# Exploring nanobody substitutions against a HigA antidote protein

The target is a bacterial addiction module antidote protein of the HigA family.

Target sequence: MPGKSKSRTTTSRGVVRRLPKKRPPTHPGEMLLEEFLQPMGISQSAFAQRLGVSYPRLNEIVNGHRSVTPDTALRLAQVLGMSADFWLGLQQDWDLWQAMHGDGAEEISRLEPIVHGGT

Starting nanobody, numbered sequentially along the chain: QVQLVESGGGVVQPGRSLRLSCAASGSISSFPVIGWYRQAPGKQRELVASILVAKNIINYADSVKGRFTISRDNSKNTMYLQMNSLKPEDTAVYYCYAIKGVKDSSGRPVIYRYWGQGTQVTVSS

Co-folded model of the target and the binder:
Amino acid sequence: MPGKSKSRTTTSRGVVRRLPKKRPPTHPGEMLLEEFLQPMGISQSAFAQRLGVSYPRLNEIVNGHRSVTPDTALRLAQVLGMSADFWLGLQQDWDLWQAMHGDGAEEISRLEPIVHGGT
Amino acid sequence: QVQLVESGGGVVQPGRSLRLSCAASGSISSFPVIGWYRQAPGKQRELVASILVAKNIINYADSVKGRFTISRDNSKNTMYLQMNSLKPEDTAVYYCYAIKGVKDSSGRPVIYRYWGQGTQVTVSS
């Protein structure tokens, strides 16, 4: 029977501590590969040509080793029809997750907020 | 919420044709990707054909190239799959498929995948 599937990426506006902690968000390269290239049967080589970027640049993005820059996000928006804001939002979520779970995360969590009015 | 409803499936002899339709409750032109998948018994769901809507780029699985044609009619919010020269290995449940990027209630970018309920195509002598 047909199943309902949902692909998700997440970002938490204004509150870093409220970001999901159990699973990393989807890297924009993973989103590109799994939701566009693979389902549509488009090779990375062919897609790099359509984007006007080198194959290594695209491959590194797809493998999660290179960030989606504004230039790449604009190219993706033009070719795929998903806004540049969508792609940059995925990258932002990924970067925040990495920082929250990286070497400096414990030090950051101990920083004291500036007192908010009324406390 | 997007609803996708397939029709046009049935039982046909090898070499015959069928046309599948997928009616959408929203504007079909607003989806970045639309297409058809199929799932044969005991197999994983596989791509049949897709349209990258912004550039009207169409892609077909190798097993159907030259026999199947995907198309759309934006005025009817309907996508079609014309299936010619059908073979027994084309027997499957066929699903229409669309994706949409949205922001959820928290402003997060998410992809929603929409699937129809499926329509059975059986090719047998």
């Amino acid at each position: 029977m047909p199943g309902k599937s949902k692909s998700r990426t997440t970002t938490s506006r204004g509150v870093v501590r409220r970001l999901p902690k159990k699973r990393p968000p989807t890297h924009p390269g993973e989103m590109l590969l799994e939701e566009f290239l693979q389902p549509m049967g488009i090779s990375q080589s062919a897609f790099a040509q359509r984007l006007g970027v080198s194959y290594p640049r695209l491959n590194e993005i797809v493998n999660g080793h290179r960030s989606v820059t504004p230039d790449t996000a604009l190219r993706l928006a033009q070719v795929l029809g998903m806004s540049a804001d969508f792609w940059l939002g995925l990258q932002q979520d990924w970067d925040l997750w990495q920082a929250m779970h990286g070497d400096g995360a414990e030090e950051i969590s101990r920083l004291e907020p500036i007192v908010h009015g009324g406390t | 919420q997007v609803q996708l409803v397939e029709s046009g499936g049935g039982v046909v002899q090898p070499g015959r044709s069928l046309r599948l339709s997928c009616a959408a409750s929203g504007s079909i032109s607003s989806f970045p990707v639309i297409g058809w998948y199929r799932q044969a018994p005991g197999k994983q769901r596989e791509l049949v054909a897709s349209i990258l809507v912004a550039k009207n780029i169409i892609n077909y699985a190798d097993s159907v190239k030259g026999r199947f044609t995907i198309s759309r009619d934006n005025s009817k919010n309907t996508m079609y799959l014309q299936m010619n020269s059908l073979k027994p290995e084309d027997t499957a449940v066929y699903y229409c498929y669309a994706i949409k990027g949205v922001k959820d209630s928290s402003g997060r970018p998410v992809i929603y995948r929409y699937w129809g309920q499926g329509t059975q195509v059986t090719v047998s002598s």

All structures and binding outcomes here are computed predictions, not laboratory measurements.

## Candidate 1

Q: The starting nanobody has no reliable pose on the target, so its contacts are unknown. What does G101Y in its CDR3 loop do?

A: It ranks worse than the start. The pose remains uncertain, leaving no contacts to explain the result.

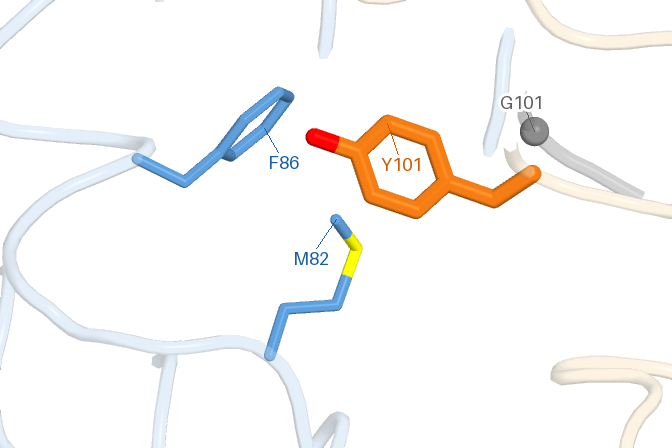
G101Y near target M82 and F86, with the old binder overlaid on the new pose, the old side chain gray, the new one orange and target residues blue. Dashes in these pictures mark polar contacts in a single prediction; the discussion ignores those that don't recur across predictions.

## Candidate 2

Q: How does I99D+G101P+Y112A, all in the binder's still unplaced CDR3, compare with the start?

A: The calculation disfavors it. No dependable pose emerges, and the loss cannot be assigned to any single substitution.

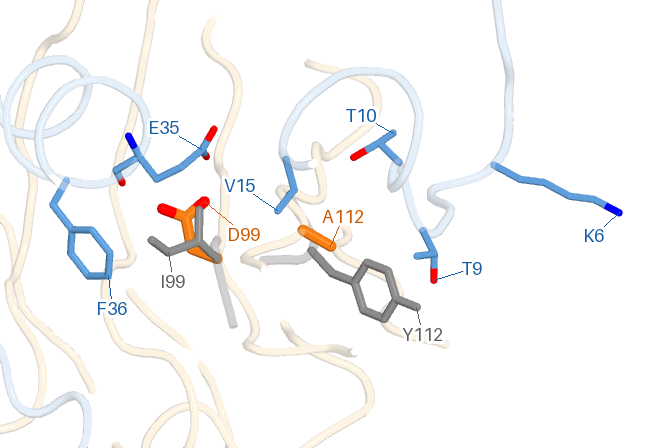
I99D and Y112A with target K6, T9, T10, V15, E35 and F36.

## Candidate 3

Q: What about I51A+K55Y+K103Q, which trims a CDR2 isoleucine and replaces lysines in CDR2 and CDR3, none with known contacts?

A: It underperforms in silico, so the start remains the running best. Without a trustworthy pose, the cause is unclear.

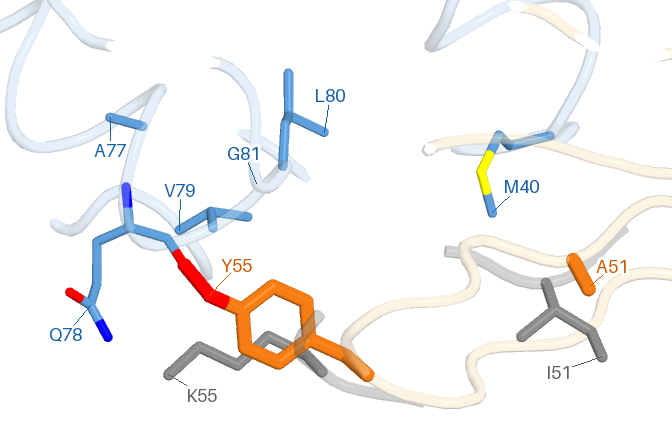
K55Y and I51A beside target M40 and the stretch from A77 to G81.

## Candidate 4

Q: What happens when that CDR2 lysine, its partners unknown, takes the charge-preserving substitution K55R?

A: The ranking is about the same, and the substitution is not kept. Binder R55 does rest against target V79 in the model, but this brings no clear advantage.

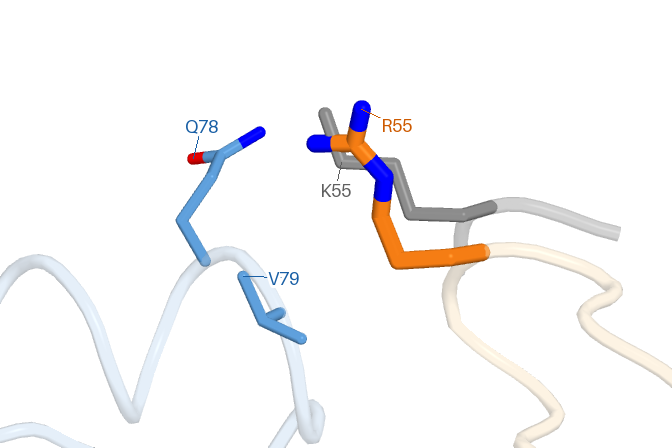
K55R next to target Q78 and V79.

## Candidate 5

Q: I111H swaps a hydrophobic CDR3 side chain with no established contacts for a more polar ring. How does it fare?

A: It is computed to be unfavorable relative to the start. The binder's placement is unresolved, so no structural explanation is available.

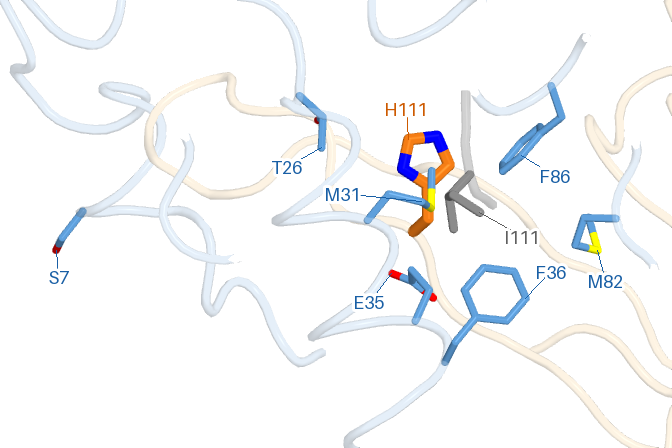
I111H among target residues including M31, E35, F36, M82 and F86.

## Candidate 6

Q: What does Y112D do, putting a short acidic side chain where the starting CDR3 has a tyrosine with unknown partners?

A: It ranks better and becomes the running best. Binder D112 lies against target K6 and R8 and forms salt bridges with both. Its negative charge probably helps locate the nanobody on this basic segment.

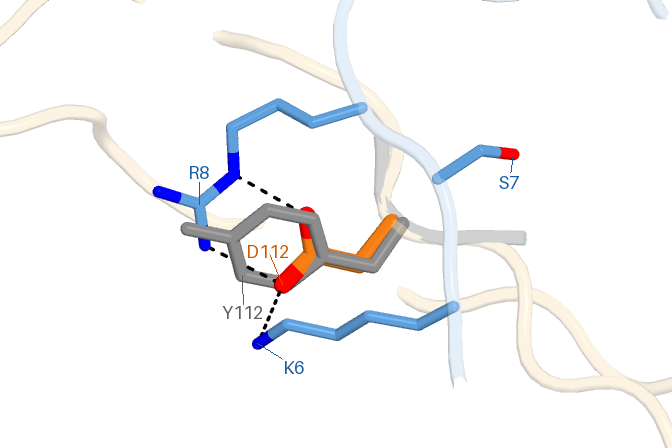
Y112D alongside target K6, S7 and R8.

## Candidate 7

Q: In the running best, binder I99 leans on target F36, G101 grazes target M82 and F86, and S105 has no lasting contact. What follows from I99N+G101P+S105E?

A: The modelled interaction gets stronger, and all three substitutions are carried forward. In a shifted pose, N99 hydrogen-bonds to the side chain and backbone of target E35, P101 sits on target M82, and E105 stays unengaged.

Further hydrogen bonds join binder Y97 to target E35, and binder S50 and K55 to the target backbone at P39 and Q78, respectively, although K55 loses its packing there. The asparagine's amide plausibly suits E35 while proline stiffens the loop, but their effects cannot be separated.

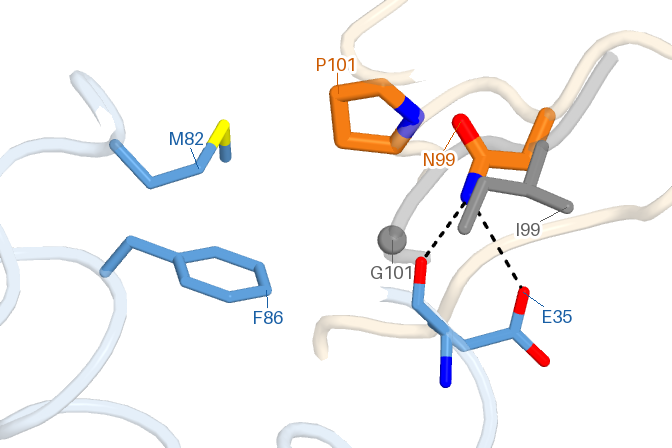
I99N and G101P with target E35, M82 and F86, the old binder superimposed on the new pose.

## Candidate 8

Q: Binder R113, in CDR3, forms salt bridges with target E34 and E35 and lies along the latter. What is the effect of R113Y?

A: It ranks worse than the running best. Y113 still touches target E35 and hydrogen-bonds to it, but the lost charge pairing is a likely cost. The pose also moves: despite new packing by binder L47, K55 and I57, binder P32 leaves target F36, and binder S50 and K55 lose their bonds to the target backbone.

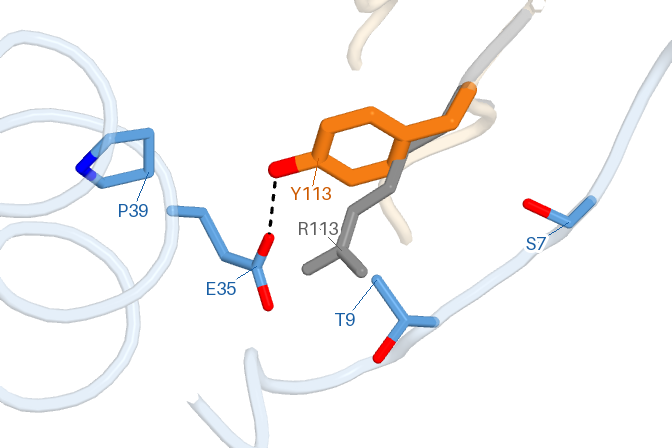
R113Y near target S7, T9, E35 and P39, the old binder overlaid on the new pose.

## Candidate 9

Q: In CDR1, binder V33 touches target F36 and M40. What does the extra carbon of V33I do?

A: The calculation favors it, and it joins the running best. I33 keeps those contacts and also reaches target P39. Fuller coverage of this nonpolar patch seems to outweigh the losses: binder Y97 and N99 give up hydrogen bonds to the target E35 side chain, and Y97 eases off P39.

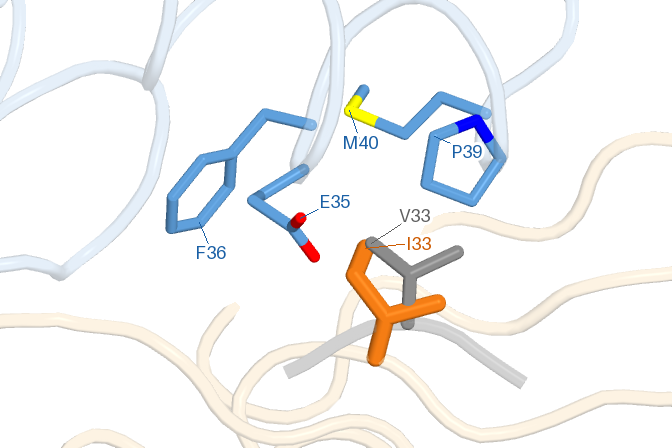
V33I with target E35, F36, P39 and M40.

## Candidate 10

Q: Binder I111 nestles among target M31, E35, F36 and F86. How does the switch to its isomer, I111L, compare?

A: The two rank about level, so isoleucine stays. L111 meets the same residues in a shifted pose, and binder Y97 regains its hydrogen bond to target E35. The site appears to accept either branching pattern at this size.

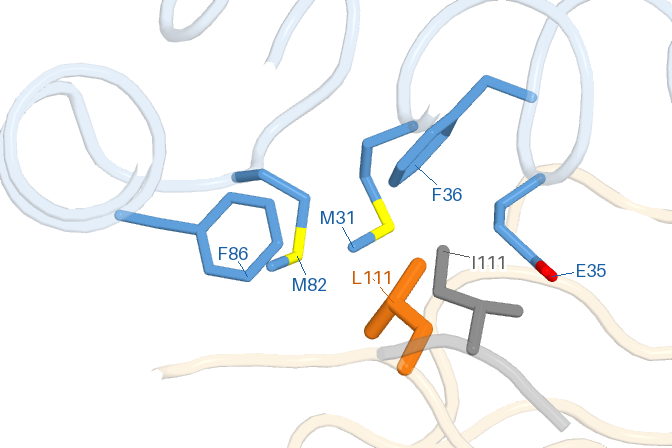
I111L amid target M31, E35, F36, M82 and F86.

## Candidate 11

Q: Binder N99 and R108 hydrogen-bond to the target backbone at E35 and R23, respectively. R108 also touches target P25, while binder S106 has no regular partner. What comes of N99H+S106V+R108Y?

A: It ranks far worse than the running best and no longer has a reliable pose. Disrupting the backbone hydrogen bonds could be responsible, though no single substitution can be blamed.

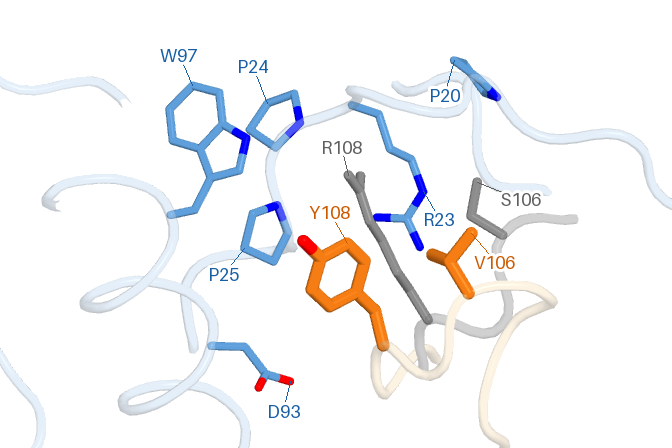
R108Y and S106V with target P20, R23, P24, P25, D93 and W97.

## Candidate 12

Q: Back at binder I111, in contact with target M31, E35, F36 and F86, what does I111P do?

A: The modelled interaction gets much weaker, and isoleucine is retained. P111 reaches only target E35, and the shifted pose does not compensate, even with binder P101 now against target F86. Proline is probably too short to reach the hydrophobic cluster as isoleucine and leucine do, and it may also bend the loop.

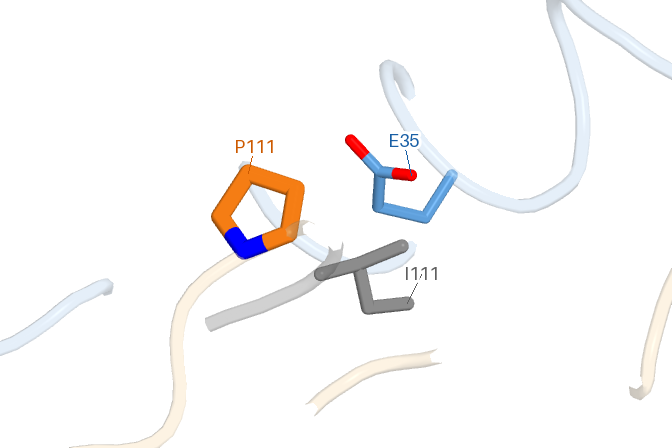
I111P beside target E35, with the old binder placed on the new pose.

## Candidate 13

Q: Binder P32 in CDR1 rests on target F36 and M82, and binder L52 in CDR2 on target M40 and L80. How does P32G+L52F fare?

A: The pair underperforms in silico and is dropped. G32 makes no sustained contact, while F52 keeps the leucine's partners and adds target F36. As the pose moves, binder I33 loses F36 and binder K55 loses target Q78 and V79, although binder N59, N99 and P101 gain contacts. The missing proline ring, the bulkier phenylalanine or both could be the cause.

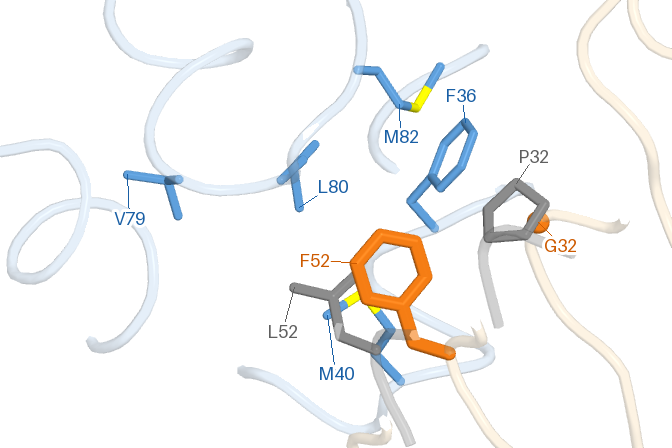
L52F and P32G near target F36, M40, V79, L80 and M82.

## Candidate 14

Q: Binder N59, in CDR2, lies against target M40 and hydrogen-bonds to its backbone. What happens with N59K?

A: It is computed to be unfavorable, leaving the running best unchanged. K59 still touches M40 but lacks the hydrogen bond, and in the altered pose binder Y97 meets target P39 while framework L47 leaves it. A short amide probably fits the distance to this backbone better than a long, flexible lysine.

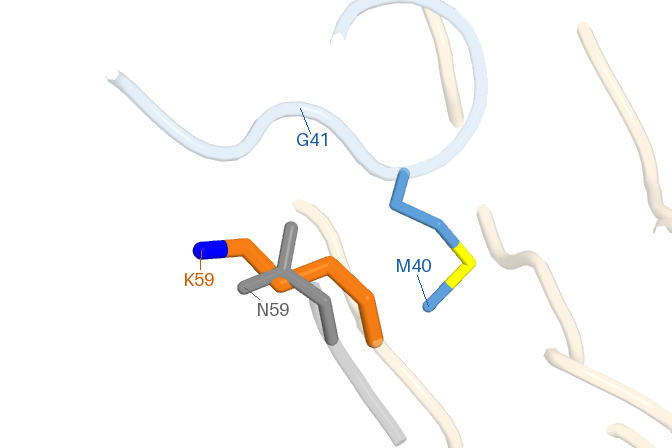
N59K next to target M40 and G41.

## Candidate 15

Q: Binder N99 hydrogen-bonds to the backbone of target E35. What does N99Y do on its own?

A: The calculation strongly disfavors it, so asparagine stays. The pose becomes uncertain, suggesting that a large ring cannot stand in for the compact amide. That would also fit candidate 11, where histidine came with other substitutions.

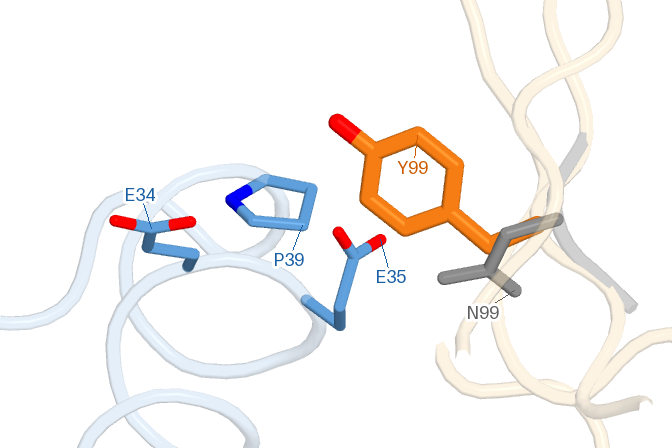
N99Y with target E34, E35 and P39, the variant overlaid on the earlier design's pose.

## Candidate 16

Q: Binder L52 contacts target M40 and L80, binder Y97 in CDR3 only brushes target E35 and P39, and binder E105 is unengaged. What about L52V+Y97L+E105I?

A: It underperforms the running best by a wide margin in silico, and no dependable pose remains. Smaller side chains at 52 and 97 might leave gaps, but there are no contacts to confirm this or to exclude a role for E105I.

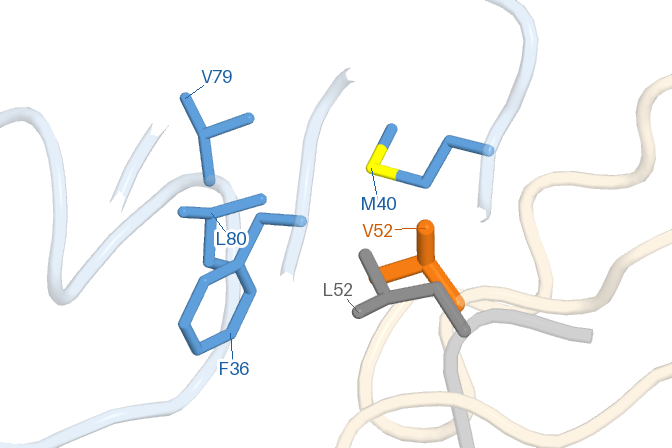
L52V beside target F36, M40, V79 and L80.

## Candidate 17

Q: In CDR3, binder S106 has no consistent contact, while binder P109 sits on target F86 and L90. What does S106D+P109R do?

A: It outperforms the running best in silico, and both substitutions are kept. D106 meets target K21. R109 lies against target G89 and hydrogen-bonds to that residue's backbone. It also engages target D93 through a salt bridge and a backbone hydrogen bond.

The pose adjusts, adding hydrogen bonds from binder N59 to the backbone of target P39, and from binder Y97 and N99 to target E35. Better charge matching is a likely reason for the gain, though neither substitution is tested alone.

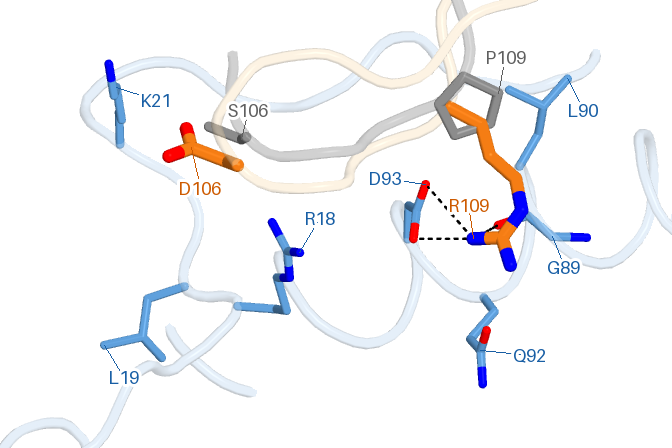
P109R and S106D with target residues including K21, G89, L90 and D93.

## The resulting design

Candidate 17 is the best overall. It carries V33I+I99N+G101P+S105E+S106D+P109R+Y112D, ranks far better than the start and has a confidently predicted interface.

Final sequence: QVQLVESGGGVVQPGRSLRLSCAASGSISSFPIIGWYRQAPGKQRELVASILVAKNIINYADSVKGRFTISRDNSKNTMYLQMNSLKPEDTAVYYCYANKPVKDEDGRRVIDRYWGQGTQVTVSS

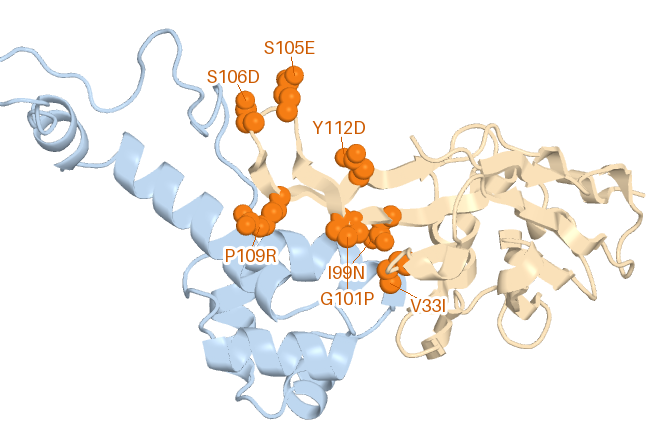
The whole final complex, with the target pale blue, the binder pale orange and side chains that differ from the start as orange spheres.

## What this target wants from a binder

The predictions favor a nonpolar center covering target M31, F36, P39, M40, L80, M82 and F86. Binder P32, I33, L47, L52, P101 and I111 supply it. Isoleucine is preferred to valine at 33, and either isoleucine or leucine suits 111.

Around that center, the favored design uses hydrogen bonds. Binder Y97 and N99 engage target E35, binder S50 and N59 meet the target backbone at P39, and the longer K55 and R108 reach it at Q78 and R23, respectively.

The predictions also favor complementary charges: binder R113 with target E35, binder R109 with target D93, and possibly binder D106 near target K21. Aspartate at binder position 112 helps early, although its salt bridges are not part of the final modelled interface.

In the binder, the calculations argue against tyrosine at 99 or 113, lysine at 59 and proline at 111, as well as G101Y and I111H in the starting design. Shrinking P32 or resizing L52 also looks risky, though that evidence comes only from combined substitutions.